# Mutating a minibinder against an archaeal DjlA domain

The target was an archaeal co-chaperone DjlA N-terminal domain-containing protein.

Target sequence: MSALFPDGLVHRSPQELVRYAEVLVFIAAADGELVREEIAIIEAMMGRVMLHPESRVTVRSGFEQPIPLEQSLADLEPALVRYILRDAALVAAVDGDYDNKELRALRKIAKAAEVSTAQLSNLLDWVAEGWNWFEKGLNLLEE

Starting binder: MDPKIQFLFFKLIFLLLYLARSSKHGGSDDDDDVEKVIKLVEILIELLKSSGDYTPEEVEYMASGLEDVIEILKN

Folding the sequences together gives this model.
């Protein structure tokens, strides 16, 4: 099925889903303090993966000081980390340009996911095409 | 997950990223754009409730994240 769907995240433990959300927080905060719209993205994605409400409190405690990436990724199976990488790349996307801090983080996630440099490049291209599609739609009938 | 629901989540994420970019550049979000995003979120909540594919608990968990999105955008 397509990316962004929680199919590989269904029935994961609350601990695993907290780790997923912690990585998203780390990525969103990589270029500075979280803005409300980034917090909204994280809340939507925690709901989408059906994270228990009490576990969401744990994730929110990291909004001001994100959990170190290495801690969140520790001992996770690569199949789970591949879903984390997919969604982290989406959250990091801003017109398809990634800053150096985001790229370093995405490469660390890719290594833990056992995703090659070429596969990571393909993922980032896919995210960029999503942005192109979105922007085209915004402007298609612009006056 | 229902393909319509999956597509709307995808659209929502890009809309929120679009708004986030504006906020990071020192601007504030356009009230009209924020209202449109809230309407999309409300539609998505109704689709989750009416789909028949999810238990009431599953709907509650997914909808609660979307309701938090609405609350965040209104404040």
């Amino acid at each position: 099925m397509s990316a962004l769907f929680p199919d590989g995240l269904v029935h994961r433990s609350p601990q695993e889903l907290v780790r997923y959300a912690e990585v998203l927080v780390f990525i969103a905060a990589a270029d500075g303090e979280l803005v409300r719209e980034e917090i909204a993205i994280i809340e939507a994605m925690m709901g989408r993966v059906m994270l228990h409400p009490e576990s969401r409190v744990t994730v929110r405690s990291g909004f001001e000081q994100p959990i170190p990436l290495e801690q969140s990724l520790a001992d996770l199976e690569p199949a789970l980390v591949r879903y984390i990488l997919r969604d982290a790349a989406l959250v990091a996307a801003v017109d398809g340009d990634y800053d150096n801090k985001e790229l370093r983080a995405l490469r660390k996630i890719a290594k833990a996911a056992e995703v090659s440099t070429a596969q990571l490049s393909n993922l980032l291209d896919w995210v960029a095409e999503g942005w192109n599609w979105f922007e085209k739609g915004l402007n298609l009938l612009e006056e | 997950m229902d393909p319509k629901i999956q597509f709307l989540f995808f659209k929502l994420i890009f809309l929120l990223l679009y708004l986030a970019r504006s906020s990071k550049h020192g601007g504030s979000d356009d009230d009209d754009d924020v209202e449109k995003v809230i309407k999309l979120v409300e539609i998505l909540i109704e689709l989750l409730k009416s789909s028949g594919d999810y238990t009431p608990e599953e709907v509650e968990y997914m909808a609660s994240g979307l309701e938090d999105v609405i609350e965040i955008l209104k404040n």

Every structure and binding effect described here was predicted by computation, not measured.

## Q6F/I72Y

Predicted engagement of the target by the Q6F/I72Y mutant waned. In binder helix 1, Phe6 kept the contact with target Phe5 and added Leu4. In helix 3, Tyr72 reached target Glu43 but lost isoleucine's contacts with Arg36 and Ala40, suggesting that the ring fitted poorly. The starting design remained the running best.

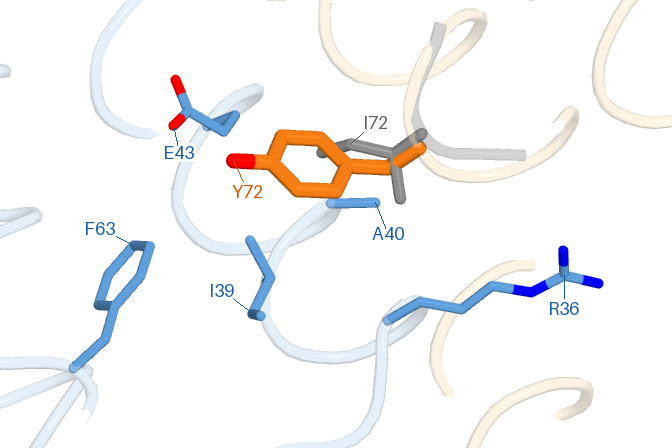
I72Y beside target Arg36, Ile39, Ala40 and Glu43, with the old side chain gray, the new one orange and target residues blue. Each close-up shows one of several predicted models, with close polar atoms joined by dashes; the text goes by what most predictions agree on, which may be fewer bonds.

## Q6D/G65A/I72T

The Q6D/G65A/I72T mutant was predicted to bind more strongly than the starting design. Asp6 traded target Phe5 for a salt bridge with Arg48. Ala65, in helix 3, rested against target Arg56, which glycine had only grazed. Thr72, branched like isoleucine, stayed against target Arg36, Ile39 and Ala40. Their separate contributions were unresolved, and all three were carried into the new running best.

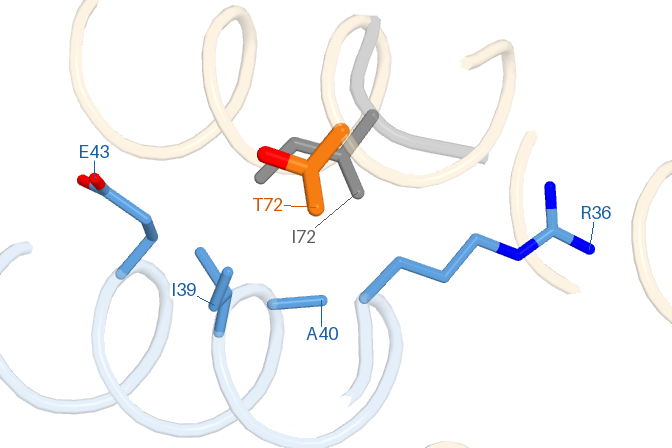
I72T with target Arg36, Ile39, Ala40 and Glu43.

## F14W/Y18G

With F14W/Y18G added, the complex was predicted to be more stable. In helix 1, Trp14 met the same target residues as phenylalanine had: Leu90, Gly130, Trp131 and Phe134. Gly18 gave up tyrosine's packing against target Trp131, Phe134 and Leu138. The larger indole may have filled this hydrophobic site better, with room freed one turn away, but neither mutation was tested alone. This mutant became the running best.

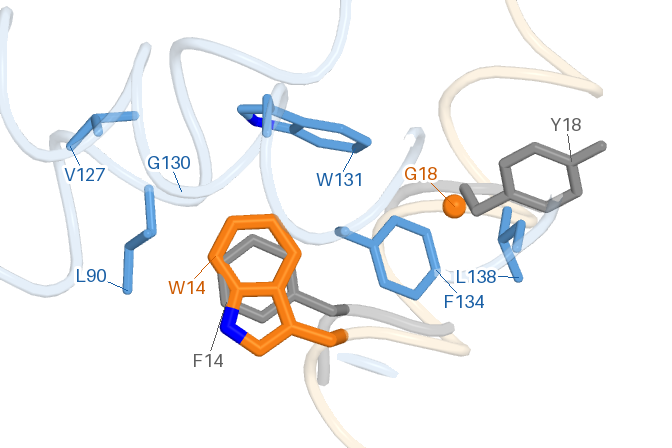
F14W and Y18G with target Leu90, Gly130, Trp131, Phe134 and Leu138.

## F9Y/S50N/M62Q

Modelled binding after F9Y/S50N/M62Q moved neither up nor down appreciably. Tyr9, in helix 1, kept target Arg48 but lost Gly47. Gln62, in helix 3, lay against target Met50 as methionine had, and binder position 50, in helix 2, had no lasting target contact either way. The running best stood.

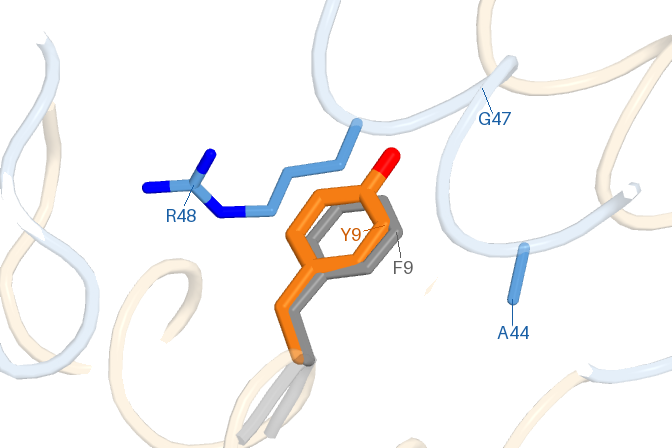
F9Y near target Ala44, Gly47 and Arg48.

## F10L/W14M/L19I

With F10L/W14M/L19I, the predicted complex seemed more loosely bound. Along helix 1, Leu10 exchanged target Leu4 and Trp133 for Phe5, and Met14 lost target Leu90 and Gly130. Ile19 preserved the contact with target Glu37. Replacing broad rings with smaller chains probably left the hydrophobic surface less well covered. The mutant was set aside.

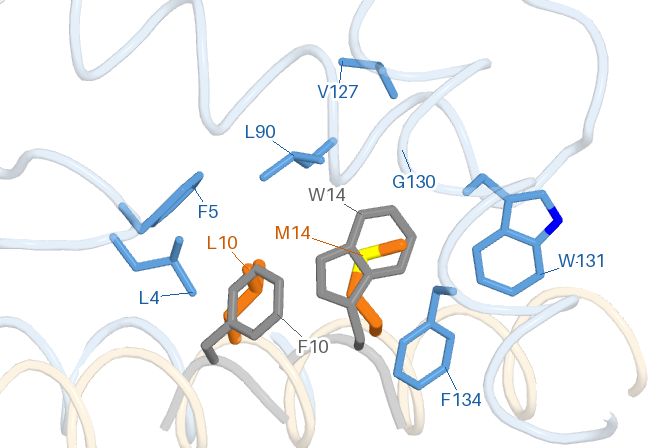
W14M and F10L with target Leu4, Phe5, Leu90, Gly130, Trp131 and Phe134.

## F9Y/K36R

Computed engagement by the F9Y/K36R mutant persisted essentially unchanged. This time Tyr9 hydrogen-bonded to the backbone of target Ala44 and Arg48, with no evident benefit. Binder position 36, in helix 2, made no persistent target contact as lysine or arginine. Neither mutation was retained.

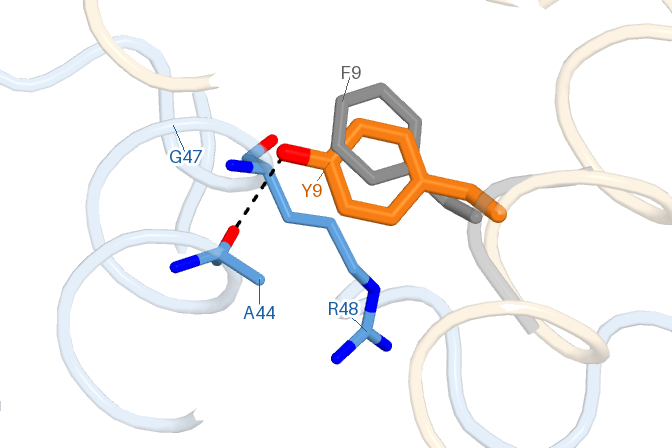
F9Y alongside target Ala44, Gly47 and Arg48.

## L12M/Y61F/A65G

The L12M/Y61F/A65G mutant was expected to bind more weakly than the running best. Met12, in helix 1, settled against target Ala44, which leucine had only brushed. Phe61, in helix 3, preserved tyrosine's contacts with target Met50, His52, Pro53 and Arg56. Gly65 lost alanine's packing against Arg56, and glycine also tends to destabilize helices, making it a plausible but unproven cause. The running best was kept.

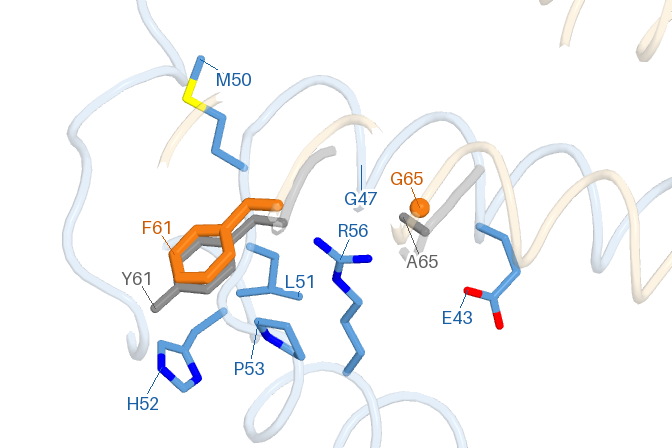
Y61F and A65G with target Gly47, Met50, His52, Pro53 and Arg56.

## M1S/I13E/Y61R

With M1S/I13E/Y61R in place, the complex was predicted to be about as stable as before. Ser1 lost a marginal contact with target Arg48. Glu13, in helix 1, kept isoleucine's contact with target Met45 and added a salt bridge to Arg48. Arg61 lost target Pro53 but held Met50, His52 and Arg56. The aliphatic stems of these charged residues may have stood in for hydrophobic side chains, or gains and losses may have cancelled. Nothing was carried forward.

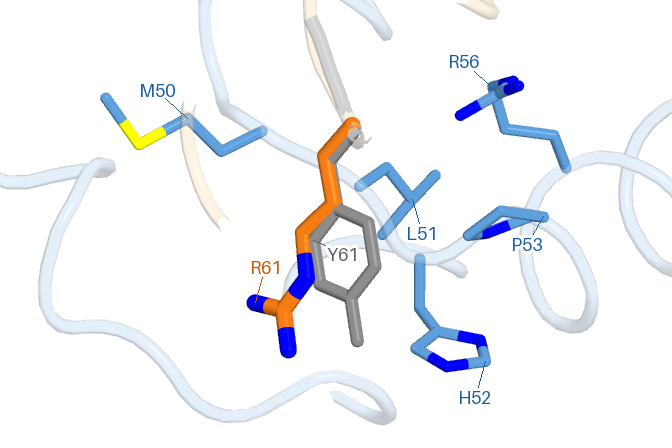
Y61R with target Met50, Leu51, His52, Pro53 and Arg56.

## F9Y/M62Q

Per the model, F9Y/M62Q left binding roughly level with the running best, which was retained. Tyr9 again kept target Arg48 without Gly47, and Gln62 stayed against target Met50. The similar result with S50N included suggested that binder position 50 had mattered little.

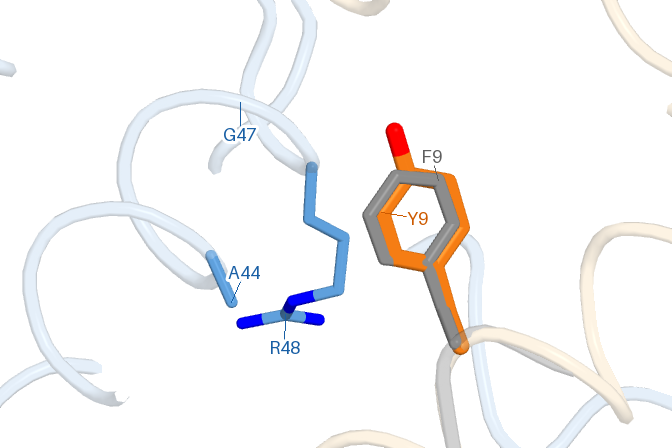
F9Y next to target Ala44, Gly47 and Arg48.

## L12W/A20M/R21Q

With L12W/A20M/R21Q, the modelled complex seemed far more loosely bound. Trp12 found no stable partner, and Met20 kept target Glu37 but lost Val94. Binder Arg21, in helix 1, had hydrogen-bonded to the backbone of target Ala93 and Val94 and formed a salt bridge with Glu135. The shorter, neutral Gln21 only touched target Trp131. Binder Lys24 also lost its salt bridges to target Asp31 and Glu38. This unravelling of polar contacts probably contributed, and the mutant was discarded.

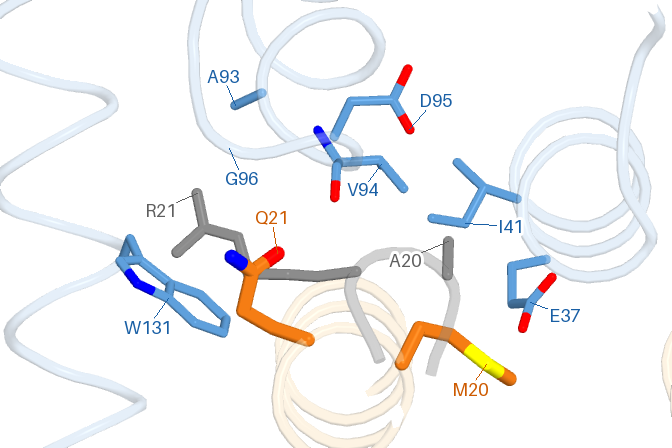
R21Q and A20M with target Glu37, Ala93, Val94, Asp95 and Trp131.

## L17A/A65R

Predicted engagement by the L17A/A65R mutant declined. Binder Leu17, in helix 1, had spanned target Ile41 and Trp131, whereas alanine reached only Trp131. Arg65 added contacts with target Met46 and Gly47 but brought positive charge close to Arg56. Either lost hydrophobic packing or repulsion could have been responsible. The running best stood.

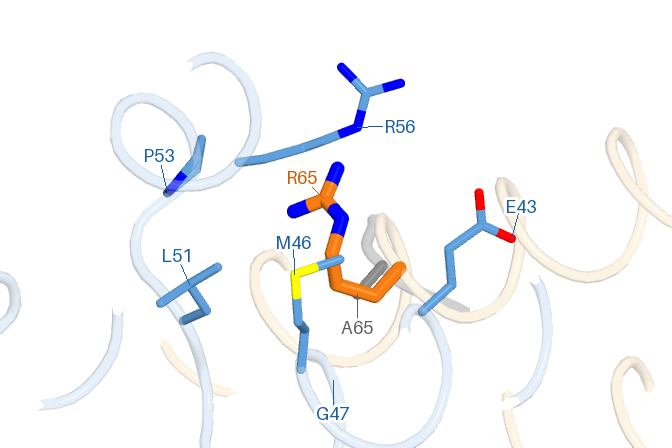
A65R with target Met46, Gly47 and Arg56.

## L17F/V34Y/M62N

The L17F/V34Y/M62N mutant was predicted to bind much more weakly than the running best, which was kept. Phe17 added target Leu90, Val91 and Val94 to leucine's contacts. Tyr34, in helix 2, hydrogen-bonded to target Arg36 and Glu37, and Asn62 to the backbone of target Gly47. These gains did not explain the result, although lost contacts at binder Leu19, Ala20 and Asp29 hinted that added bulk had shifted the fit.

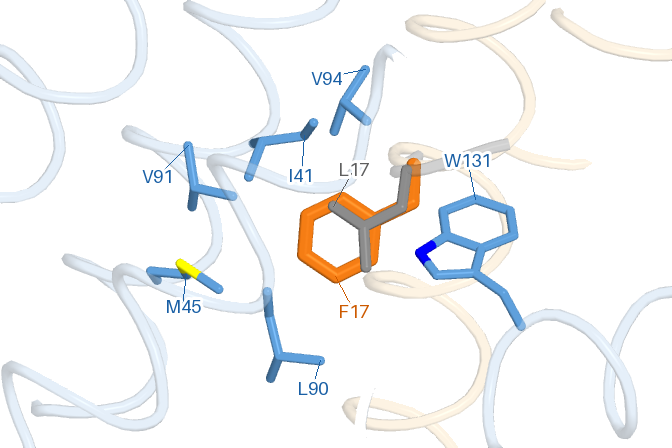
L17F among target Ile41, Leu90, Val91, Val94 and Trp131.

## L12E/R21V

With L12E/R21V introduced, the complex was computed to be much less stable. Glu12, like leucine, scarcely reached target Ala44. Val21 kept nonpolar contact with target Val94 and Trp131 but could not replace arginine's hydrogen bonds or its salt bridge to Glu135. Packing alone seemed insufficient there, though Glu12 may have shared the blame. Neither mutation was kept.

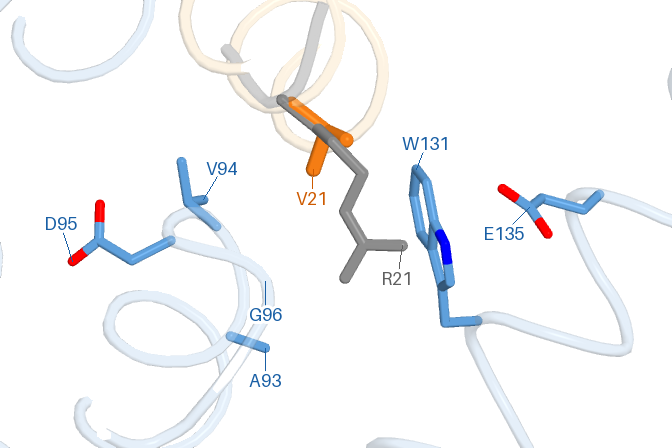
R21V with target Ala93, Val94, Trp131 and Glu135.

## Y61N/L73Y

Modelled binding after Y61N/L73Y moved downward. Asn61 lost target Pro53 while gaining Leu51 and a hydrogen bond to the Met50 backbone. Tyr73, near the end of helix 3, added target Glu37, while binder Leu19 lost that contact and Leu15 lost target Phe134. Since Arg61 had given up Pro53 with no net penalty, that loss alone was an unconvincing explanation. The running best was unchanged.

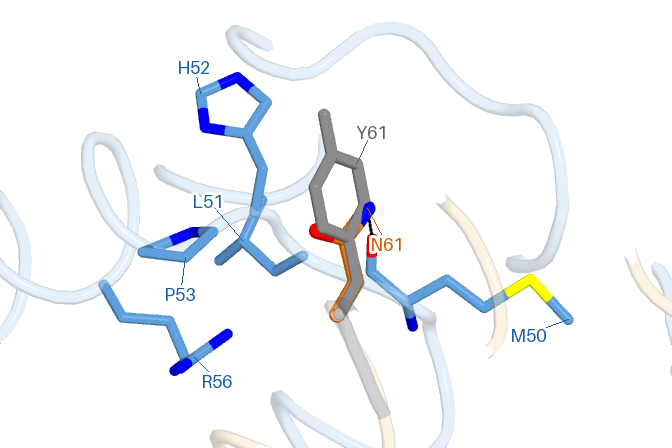
Y61N with target Met50, Leu51, His52, Pro53 and Arg56.

## F9R/L17I

With F9R/L17I, the predicted complex appeared less tightly bound. Arg9 hydrogen-bonded to the backbone of target Arg48 but lost Gly47. Ile17 exchanged target Ile41 for Val94, and binder Arg21 lost its links to the Val94 backbone and Glu135. Isoleucine's different branching may have disturbed this region, though Arg9 could also have contributed. The mutant was dropped.

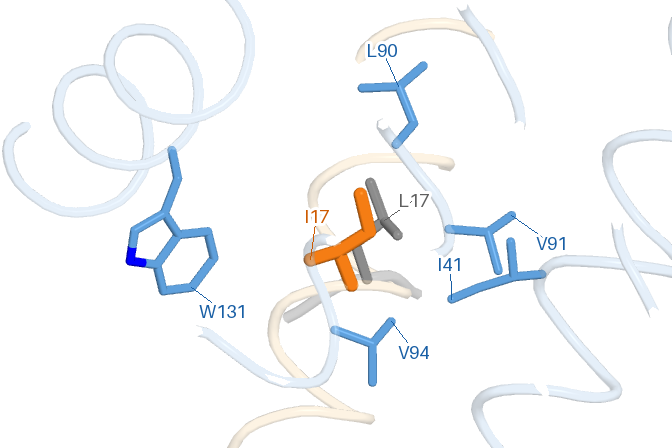
L17I with target Ile41, Val94 and Trp131.

## L16E/L17D/A65S

Computed engagement by the L16E/L17D/A65S mutant fell sharply. Glu16 stayed against target Ala40 and Ile41, while Asp17 lost Ile41 and Trp131 and touched Val94 instead. Ser65 gained a hydrogen bond to target Arg56. Placing carboxylates on a nonpolar surface probably cost them hydration with little in return. The running best remained.

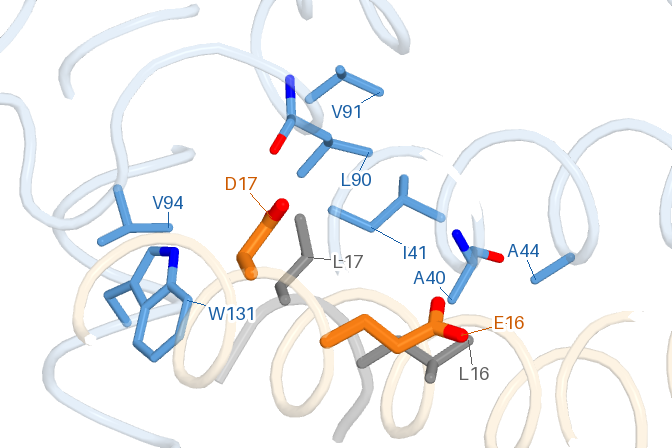
L17D and L16E with target Ala40, Ile41, Val94 and Trp131.

## L16F/E58L

The L16F/E58L mutant was expected to bind far more weakly than the running best. Phe16 added target Ala44 to Ala40 and Ile41, and Leu58, in helix 3, touched target Met50 as glutamate had. Binder Arg21 lost its salt bridge to target Glu135. The ring may have been too bulky, but the contacts did not settle the cause. Both mutations were rejected.

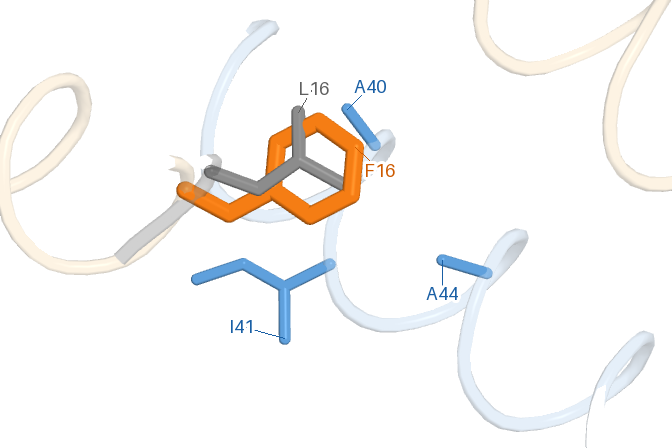
L16F with target Ala40, Ile41 and Ala44.

## M1D/R21L/A65Y

With M1D/R21L/A65Y, the complex was predicted to lose stability. Asp1 had no consistent target partner. Leu21 retained only target Trp131, forfeiting arginine's polar links. Tyr65 spread across target Met46, Gly47, Leu51, His52, Pro53 and Arg56, while binder Tyr61 lost its backbone hydrogen bond to Arg56. The broader contact apparently did not offset the losses, and the mutant was not adopted.

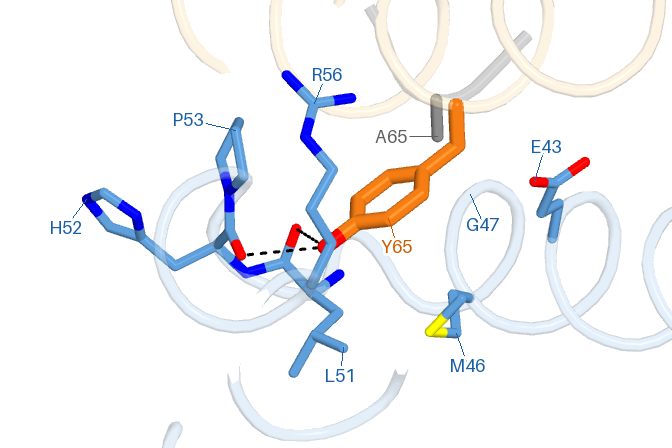
A65Y with target Met46, Gly47, Leu51, His52, Pro53 and Arg56.

## The final design

The best design overall carried Q6D/F14W/Y18G/G65A/I72T and was predicted to bind better than the start, with a confidently modelled interface. In this complex, Asp6 lay against target Ala3 and Leu4 and hydrogen-bonded to the Leu4 backbone, so its earlier salt bridge was not a fixed feature.

Final sequence: MDPKIDFLFFKLIWLLLGLARSSKHGGSDDDDDVEKVIKLVEILIELLKSSGDYTPEEVEYMASALEDVIETLKN

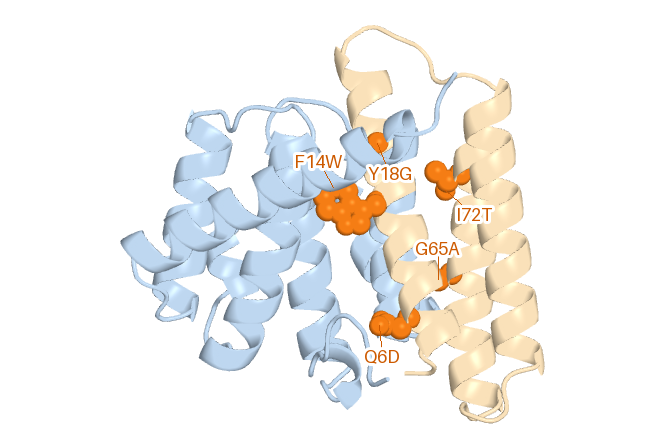
The whole final complex, with the target pale blue, the binder pale orange and side chains that differ from the start as orange spheres.

## What the target wants

Because mutations always came in groups, these preferences are inferences. The predictions favored a hydrophobic face on binder helix 1: Phe10 against target Leu4 and Trp133, Trp14 (paired with Gly18) against Leu90, Gly130, Trp131 and Phe134, and Leu16 and Leu17 around Ile41. Beside it they favored positive charge, with binder Arg21 reaching target Glu135 and the Ala93 and Val94 backbone, and Lys24 pairing with Asp31 and Glu38.

On helix 3, the predictions favored compact residues: Ala65 against target Arg56, and Thr72 against Arg36, Ile39 and Ala40. Binder Tyr61 covered target Met50, His52 and Pro53, and Asp68 paired with Arg56 and Arg60. Tyr9, Gln62 and the combination of Glu13 with Arg61 were tolerated without gain.

The predictions argued against shrinking the aromatics at binder positions 10 and 14, replacing Arg21, or putting acidic or bulkier side chains at 16 and 17. Every mutant that altered Leu12, Leu16, Leu17, Arg21 or Ala65 was predicted to bind more weakly, even when it made additional contacts.